# A nanobody against a cystatin domain

A tryptophan is the only aromatic residue at this site on the cystatin domain-containing protein of *Acrobeloides nanus*. It sits on a strand, in a largely hydrophobic patch shared with a helix and bordered by loops. The binder is a nanobody (VHH) of 119 residues.

Target sequence: MNKRLYALFLFSVFCWYNIFVSGQCSLPGGICNQDPNSTEFQNVLKLALDEFNTKEQKNCDCLYETISVSNVSSQVVAGLLWRFEAVVAPNCDKGVQPQAYNFTVWIKVNGEAPEITWTPA

Starting binder sequence: QVKLEESGGGLVQAGRSLRLSCAASEHISSFFMMGWFRQAPGKERESVAVIATSNGRTSYADSVKGRFTISRDNAKKTLYLQMNSLKPEDTAVYYCAAIYLDDLTTTSWGQGTQVTVSS

Co-folded model of the target and the binder:
């Protein structure tokens, strides 16, 4: 069996998909799925939660914490752009329904503060 | 505090190549990412190339894509910028920058190295 023919076919399909699905991980600036347990992401998550609590916290003794995190990805674009979904709830009020948010965190290498935003999922 | 020291700048004719080096006082594994920036007189500092240090993924400014290459040597604690097909518009002070893995809000900068491209 000619394994070179199979490799060339797979390569062609992969290149075609990269053209139609811009941002594949193997390309410069591509979007890469990330391990939510990695040290890199955990530091990003802490930064995002600190900002979220600064803006959304109603009681300074009652912090929002994550219940779950999913769909973690990153992209190298003049810095590192992270996207993830997190379900959050305050740690002291069981009556508050957990809420999912889509987070975007842009870590810029230019000395500017990170840009952190979230929207209801 | 990391110390970042750039070298390899100078005067070069358009169309020629230059390689910048940035020596770090700490292992590359201490950083979340590193990059090269430049500032021309009267202009704002702009990103040239960045590298995510954990997996080596890169990104480039549109004005340098295909001409410049960022790379690193972990054993030497050194970041590189290979600059090919230089243009007068590339004339600037070039800065090395790094962000620590455990402090994503603070950028460490080198002192810069002058690159001058003559026509």
């Amino acid at each position: 069996m000619n394994k070179r023919l199979y490799a060339l076919f797979l390569f062609s399909v992969f290149c075609w998909y990269n053209i139609f699905v811009s941002g594949q991980c193997s390309l410069p600036g591509g979007i890469c799925n990330q391990d939510p347990n990695s040290t890199e992401f955990q530091n990003v998550l802490k930064l995002a939660l600190d900002e979220f609590n600064t803006k959304e916290q109603k009681n300074c003794d009652c912090l929002y914490e994550t219940i779950s995190v999913s769909n973690v990805s990153s992209q190298v674009v003049a810095g590192l752009l992270w996207r993830f979904e997190a379900v959050v709830a305050p740690n002291c009020d069981k009556g508050v329904q957990p809420q999912a948010y889509n987070f975007t965190v842009w870590i810029k290498v230019n000395g500017e503060a990170p840009e952190i935003t979230w929207t209801p999922a | 505090q990391v110390k970042l020291e750039e070298s390899g700048g100078g005067l070069v004719q358009a169309g020629r190549s230059l390689r910048l080096s940035c020596a770090a006082s700490e292992h590359i594994s201490s950083f979340f990412m590193m990059g090269w920036f430049r500032q021309a007189p009267g202009k704002e500092r702009e990103s040239v190339a960045v590298i995510a240090t954990s997996n080596g993924r890169t990104s480039y400014a549109d004005s340098v894509k295909g001409r410049f290459t960022i790379s690193r040597d972990n054993a030497k604690k050194t970041l590189y910028l290979q600059m090919n097909s230089l243009k007068p518009e590339d004339t600037a002070v070039y800065y090395c920058a790094a962000i620590y893995l455990d402090d994503l809000t603070t950028t460490s900068w080198g002192q810069g190295t002058q690159v001058t491209v003559s026509s």

Every structure and binding outcome here is computed, and none is measured. Numbering is sequential along each chain and follows no antibody scheme. Each candidate is made from, and compared with, the parent sequence, meaning the best design so far. Its mutations carry forward only if it improves on that parent.

## CDR3 beside the target's helix and loop

Q: Good or bad for binding: Thr105 to Leu in the binder's CDR3?

A: Very bad, by prediction. Thr105 rests against target Pro114, and with leucine the binder cannot be placed reliably. The larger side chain may not fit, but there are no dependable new contacts to confirm this.

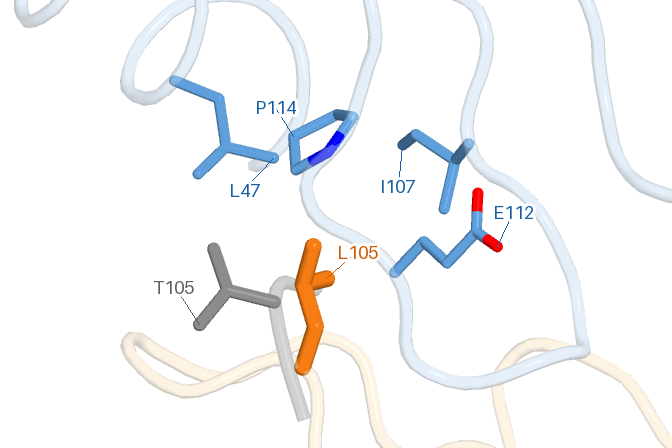
Thr105 to Leu, with the old side chain in gray, the new one in orange, and target Leu47, Ile107, Glu112 and Pro114 in blue. Dashes in these pictures mark polar contacts in a single prediction; the discussion ignores those that don't recur across predictions.

Q: Does Asp103 to Asn in CDR3 hurt binding?

A: No, predicted binding is essentially unchanged. Neither side chain keeps a lasting contact with the target, so the negative charge appears to matter little.

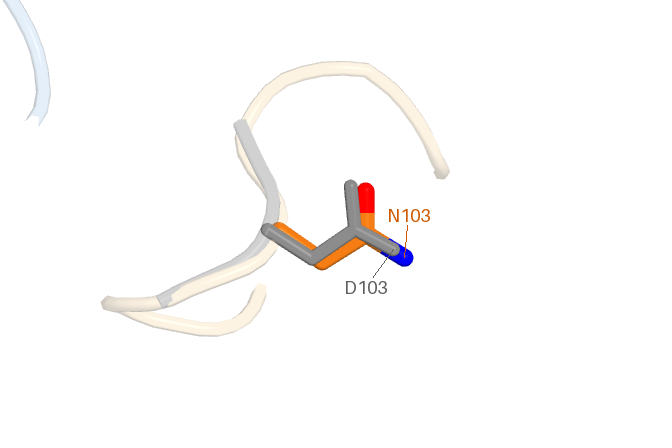
Asp103 to Asn, with no target residue close enough to draw.

Q: Does Thr107 to Phe in CDR3 help or hurt?

A: It hurts predicted binding severely. Threonine lies against target Val109 and hydrogen-bonds to the backbone of Gly111. The candidate yields no trustworthy model of the complex, perhaps because an aromatic ring is too bulky beside this loop.

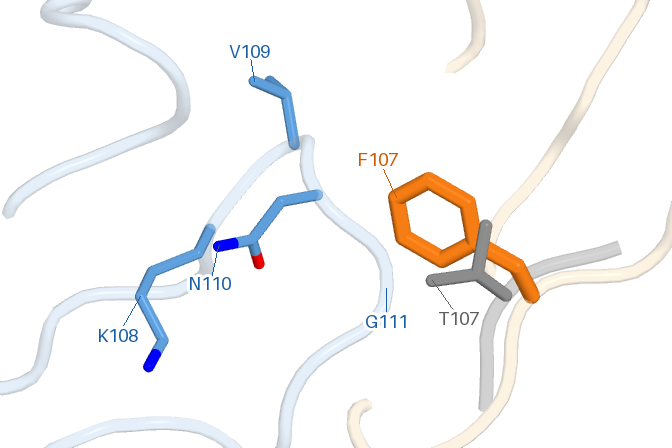
Thr107 to Phe, with target Lys108, Val109, Asn110 and Gly111.

Q: Does Leu104 to Phe in CDR3 favour binding or disfavour it?

A: It is predicted to disfavour it. Leucine nestles between target Ile107 and the helix residues Asn43, Val44 and Leu47. Phenylalanine keeps these partners except Leu47, while binder Thr105 loses target Pro114. A new hydrogen bond from binder Arg57 to the backbone of target Ser74 does not compensate. A flat ring probably fits this patch less well than branched leucine.

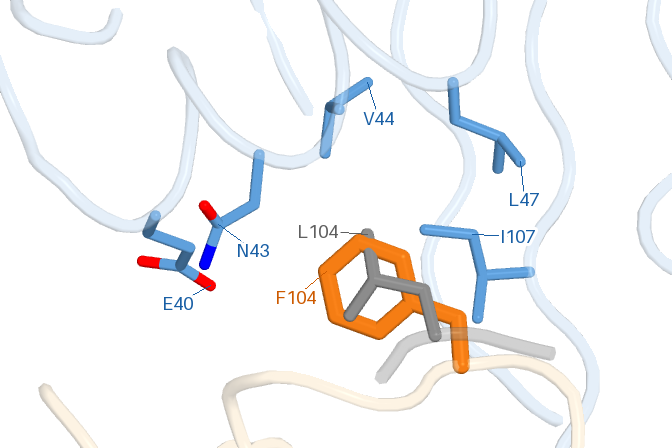
Leu104 to Phe, with target Glu40, Asn43, Val44, Leu47 and Ile107.

Q: Do Asn55 to Ser in CDR2, with Asp102 to Glu and Leu104 to Ser in CDR3, disrupt association with the target?

A: Yes, modelled association is badly disrupted, and no reliable arrangement emerges. In the parent sequence, Asn55 only grazes target Gln34, and Asp102 only grazes target Asn43. Replacing the well-packed leucine with a small polar residue is the likeliest cause, though the mutations are not separated.

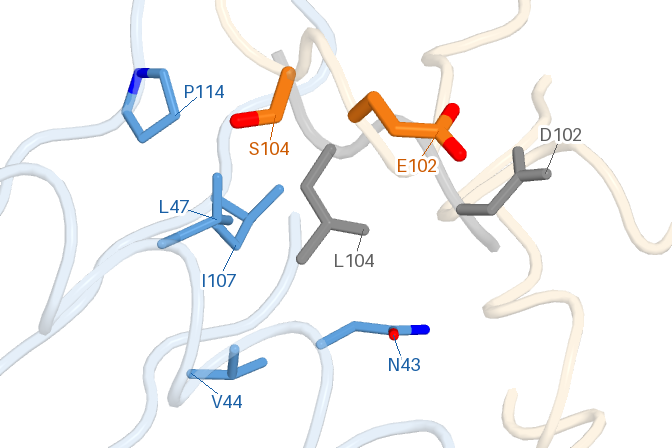
Leu104 to Ser and Asp102 to Glu, with target Asn43, Val44, Leu47, Ile107 and Pro114.

## Around target Val76 and Val109

Q: Good or bad for binding: Ser59 to Trp in CDR2, with Ile99 to Val and Thr107 to Val in CDR3?

A: Neither good nor bad, by prediction. Trp59 gives up serine's hydrogen bond to the backbone of target Val76 but spreads across Val76, Val77 and Ala78. Val99 still meets target Val109. Val107 touches target Val109 and Gly111 without threonine's hydrogen bond. Binder Met33 and Val50 also gain contacts, so added packing may offset the lost bonds.

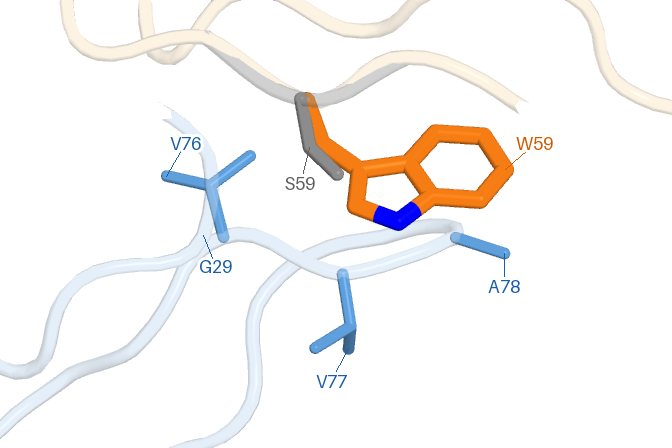
Ser59 to Trp, with the old binder laid onto the new pose beside target Gly29, Val76, Val77 and Ala78.

Q: Does Met33 to Val in CDR1 hurt binding?

A: No, it is predicted to help. Methionine reaches target Gly79, Leu80 and Val109. Valine keeps only Val109, while binder Val50 gains target Val76. A compact, less flexible hydrophobic side chain may let the surrounding surfaces settle together. Val33 enters the parent sequence.

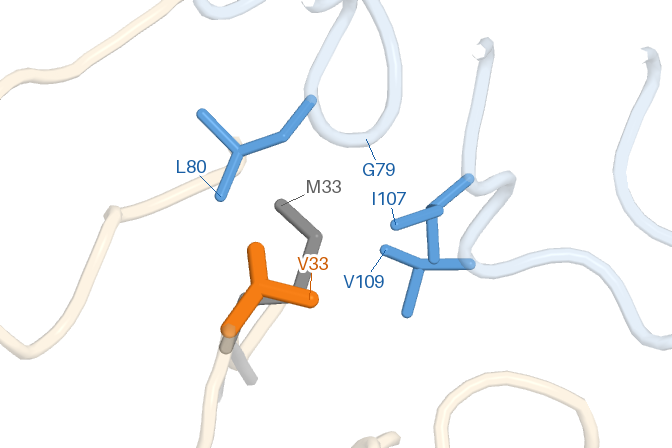
Met33 to Val, with target Gly79, Leu80, Ile107 and Val109.

## Polar positions in CDR2 and CDR3

Q: Does Asp102 to Asn in CDR3 help or hurt?

A: Neither, in the prediction. Acid and amide alike just brush target Asn43, which suggests that little depends on the charge here.

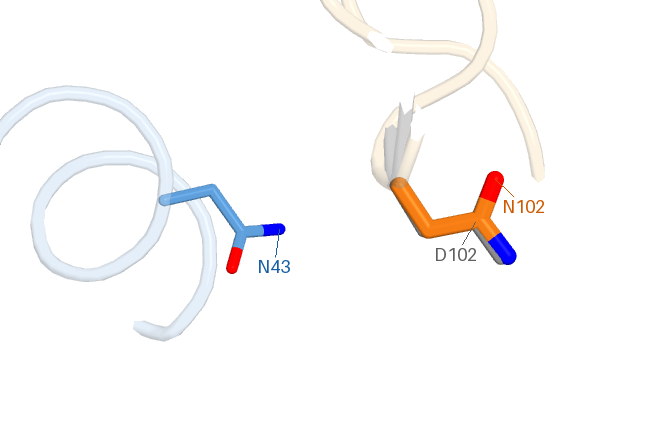
Asp102 to Asn, with target Asn43.

Q: Does Ser54 to Trp in CDR2 favour binding or disfavour it?

A: Neither, it seems from the prediction. Serine hydrogen-bonds to target Glu40. Tryptophan bonds to Gln34 instead and lays its ring against Gln34, Glu40, Leu80 and Trp82. Elsewhere, binder Val33 gains target Leu80, but binder Arg57 loses its bond to the backbone of target Leu27. Gains and losses may cancel, and the parent sequence keeps serine.

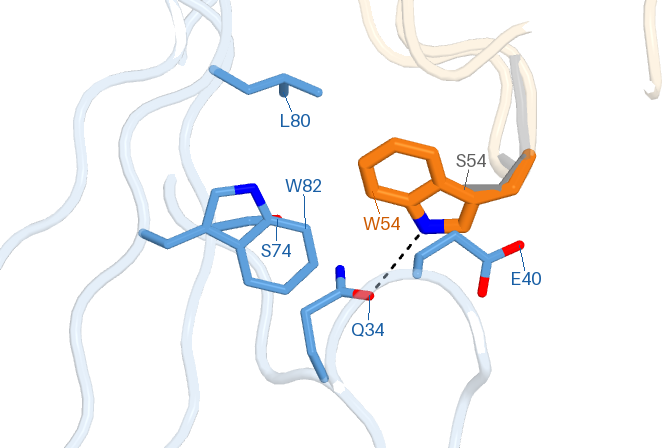
Ser54 to Trp, with target Gln34, Glu40, Ser74, Leu80 and Trp82.

Q: With Val33 now in the binder, does Asp103 to Asn disrupt association?

A: No, computed association is essentially unaffected. As before, neither residue engages the target consistently.

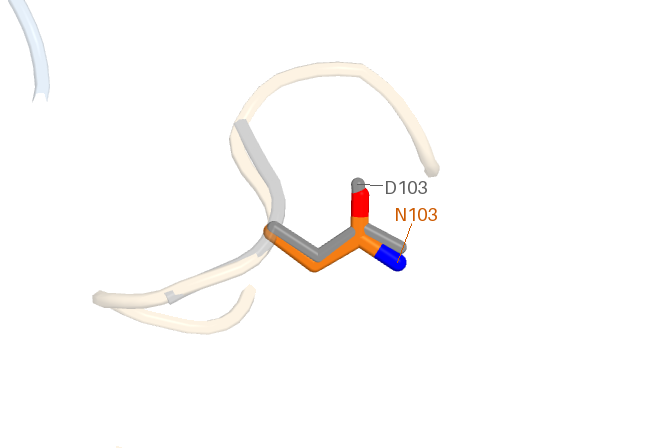
Asp103 to Asn, with no target residue near enough to show.

Q: Good or bad for binding: Arg57 to Thr in CDR2?

A: Neither, by prediction. Arginine hydrogen-bonds to the backbone of target Cys25, Ser26 and Leu27 and leans on Cys32. Threonine retains only Cys32, and binder Ser54 loses its bond to target Glu40. These bonds may be worth little overall because water can satisfy the same groups.

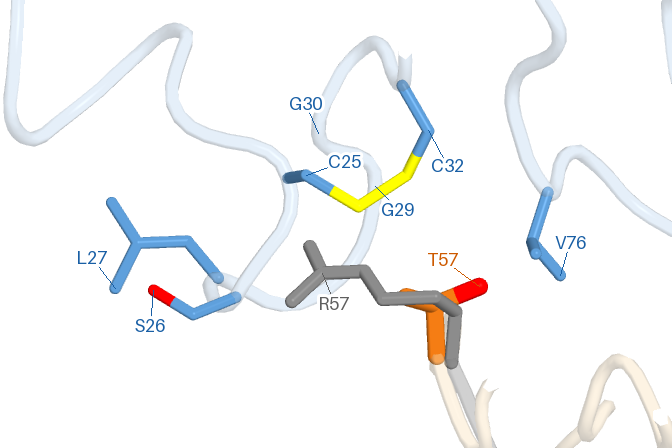
Arg57 to Thr, with target Cys25, Ser26, Leu27 and Cys32.

## The hydrophobic surface around target Leu80 and Ile107

Q: Does Val33 to Glu in CDR1 hurt binding?

A: Yes, it greatly hurts predicted binding. Valine touches target Val109, and glutamate extends to Gly79 and Leu80 as well, much as methionine does. The likely problem is a charge buried among nonpolar groups. The backbone-to-backbone hydrogen bond between binder Thr58 and target Gly29 also disappears.

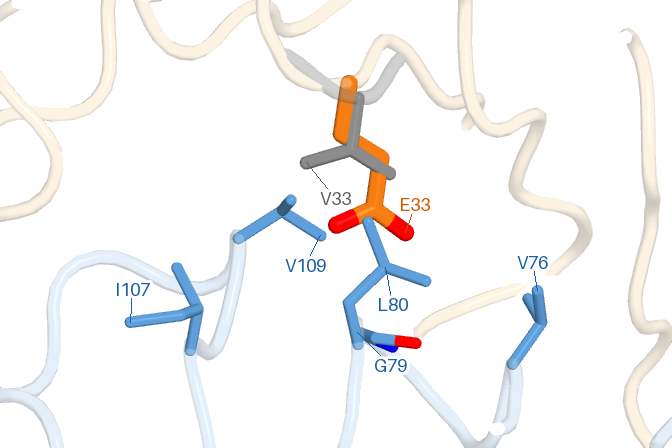
Val33 to Glu, with target Val76, Gly79, Leu80, Ile107 and Val109.

Q: Do Phe32 to Leu in CDR1, Val50 to Thr in CDR2 and Leu104 to Gly in CDR3 help or hurt?

A: Together they hurt modelled binding severely. Leu32 keeps target Glu40, Leu80 and Ile107 but loses Val44 and Trp82. Thr50 keeps target Val76 and trades Ala78 for Gly79. Gly104, lacking a side chain, hardly reaches the patch that leucine fills. Lost hydrophobic packing is a plausible cause, but no single mutation can be blamed.

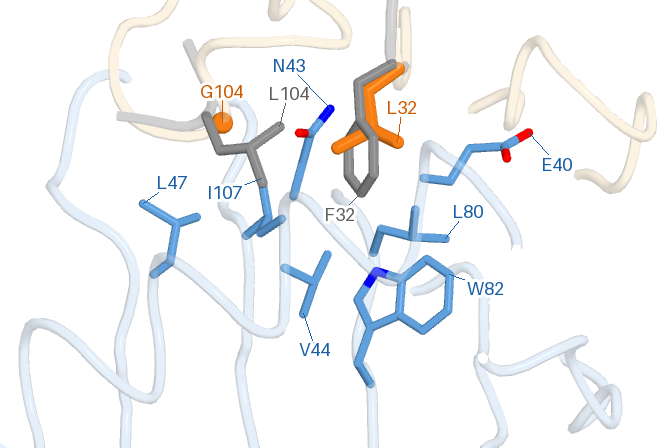
Phe32 to Leu and Leu104 to Gly, with target Glu40, Val44, Leu47, Leu80, Trp82 and Ile107.

Q: Does Ile99 to Ser in CDR3 favour binding or disfavour it?

A: It strongly disfavours it in the prediction. Isoleucine presses against target Val109, which serine scarcely reaches. Binder Arg57 also shifts from target Cys25, Ser26 and Leu27 toward Ser74 and Val76. Since valine preserves the Val109 contact in an earlier, neutral combination, position 99 appears to need a hydrophobic side chain.

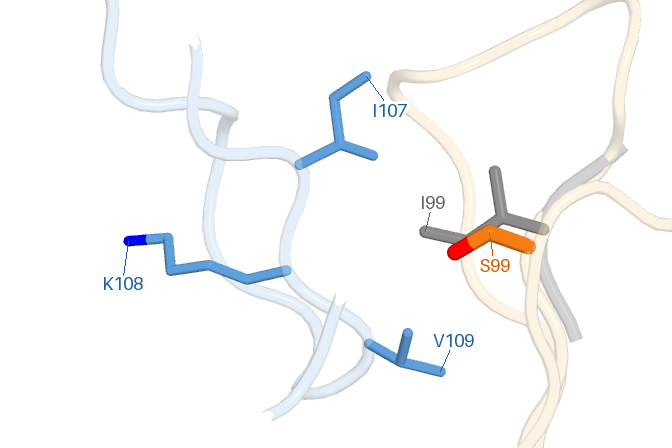
Ile99 to Ser, with target Ile107, Lys108 and Val109.

Q: Does Leu104 to Tyr in CDR3 disrupt association?

A: Yes, predicted association is severely disrupted. Tyrosine keeps leucine's partners, target Asn43, Val44, Leu47 and Ile107, and adds a hydrogen bond to the backbone of Glu40. Binder Arg57 shifts as in the previous candidate. The contacts alone do not explain so large a loss, but the phenylalanine result also suggests that rings fit poorly here.

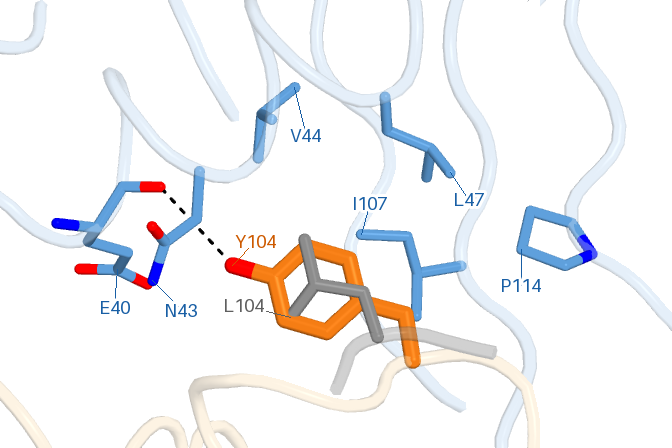
Leu104 to Tyr, with target Glu40, Asn43, Val44, Leu47 and Ile107.

## CDR2 and the neighbouring loops

Q: Good or bad for binding: Ser54 to Trp and Ser59 to Asn in CDR2, with Tyr100 to Arg in CDR3?

A: Good, by prediction. Trp54 again exchanges a hydrogen bond to target Glu40 for one to Gln34, and covers Glu40, Leu80 and Trp82. Asn59 preserves serine's bond to the backbone of target Val76 while also reaching Pro28 and Gly29. Position 100 has no stable target contact before or after. Since Trp54 alone is neutral, the gain presumably needs at least one of its companions. All three mutations join the parent sequence.

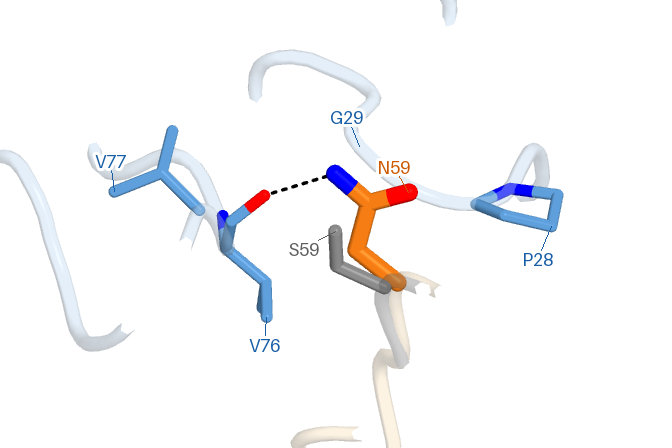
Ser59 to Asn, with target Pro28, Gly29, Val76 and Val77.

Q: Does Asn55 to Asp in CDR2 hurt binding?

A: No, it is predicted to help. Both residues merely skim target Gln34, so the local contacts offer no explanation. Elsewhere, binder Phe37 regains target Asn110, a contact lost in the previous candidate. Binder Val50 reaches target Val109, and binder Arg57 bonds to the backbone of target Ser74, while contacts with target Cys25 and Pro28 fade. The effect may be indirect. Asp55 carries forward.

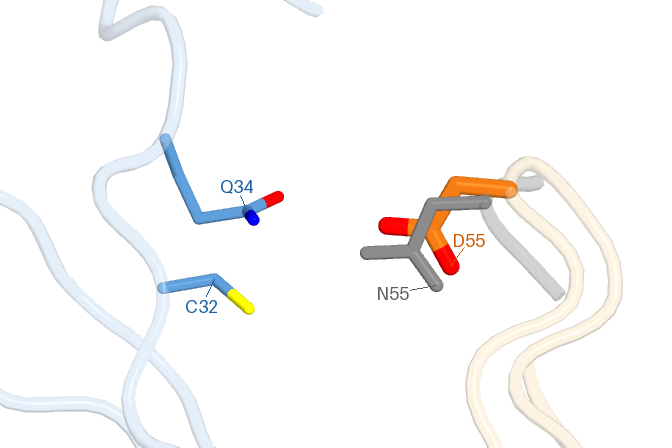
Asn55 to Asp, with target Cys32 and Gln34.

Q: Do Val33 to Gly in CDR1, Trp54 to Thr in CDR2 and Leu104 to Ala in CDR3 help or hurt?

A: They hurt computed binding greatly. Gly33 gives up target Gly79 and Val109 and only brushes Leu80. Thr54 hydrogen-bonds to target Glu40 but leaves Leu80 and Trp82. Ala104 holds target Ile107 but loses the helix, and binder Phe32 parts from target Trp82. Shrinking these side chains together probably hollows out the interface, though each one's share is unknown.

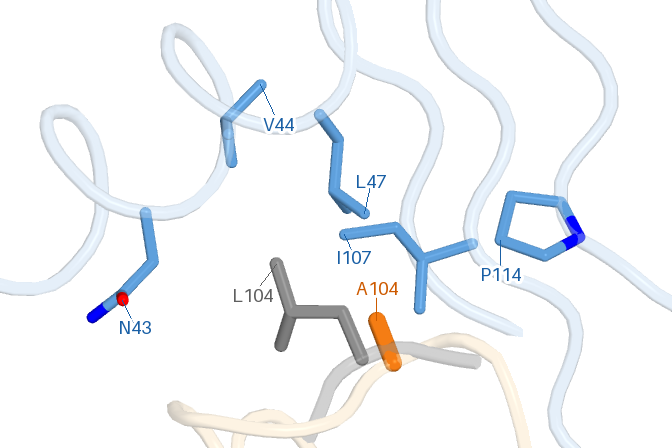
Leu104 to Ala, with target Asn43, Val44, Leu47, Ile107 and Pro114.

Q: Does Val50 to Ile in CDR2 favour binding or disfavour it?

A: Neither, the prediction suggests. Isoleucine keeps valine's contacts with target Val76 and Ala78 but loses Val109. The extra carbon seems tolerated without benefit, and valine stays.

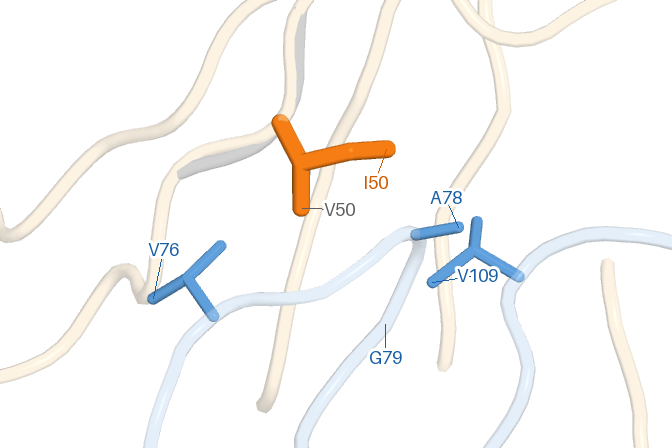
Val50 to Ile, with target Val76, Ala78, Gly79 and Val109.

## The whole interface

The best design carries Met33 to Val, Ser54 to Trp, Asn55 to Asp, Ser59 to Asn and Tyr100 to Arg. It is predicted to bind far better than the starting design, and its interface is modelled with confidence.

Final binder sequence: QVKLEESGGGLVQAGRSLRLSCAASEHISSFFVMGWFRQAPGKERESVAVIATWDGRTNYADSVKGRFTISRDNAKKTLYLQMNSLKPEDTAVYYCAAIRLDDLTTTSWGQGTQVTVSS

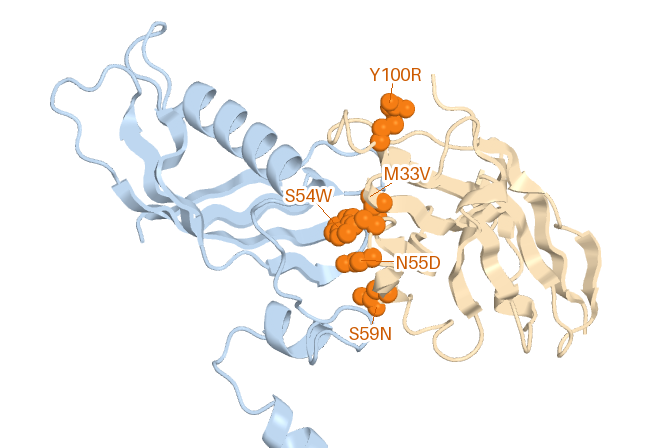
The final complex, with the target in pale blue, the binder in pale orange and the side chains that differ from the start as orange spheres.

The predictions favour hydrophobic side chains of closely matched size at the centre of the site. Binder Leu104 is the clearest case, fitting against target Asn43, Val44, Leu47 and Ile107: every candidate that replaces it fares worse. Compact Val33 and aliphatic Ile99 suit the surface around target Val109. Binder Phe32 spans target Val44, Leu80 and Trp82, although its contribution is never isolated.

Around that centre, the predictions favour threonine over leucine at binder position 105 and a small side chain at 107. In CDR2 they favour Asp55, for reasons that remain unclear. They also favour Trp54 over target Leu80 and Trp82 and Asn59 against target Val76, but that evidence applies only to the pair combined with Arg100. The substitutions tried singly at binder positions 50, 57, 102 and 103 make little difference.

The changes to avoid in the binder, by these predictions, are aromatic rings at 104 or 107, a negative charge at 33, a small polar residue at 99, and shrinking several central side chains at once. Added contacts or hydrogen bonds do not by themselves improve predicted binding, and the shape and polarity of the central side chains appear to matter more.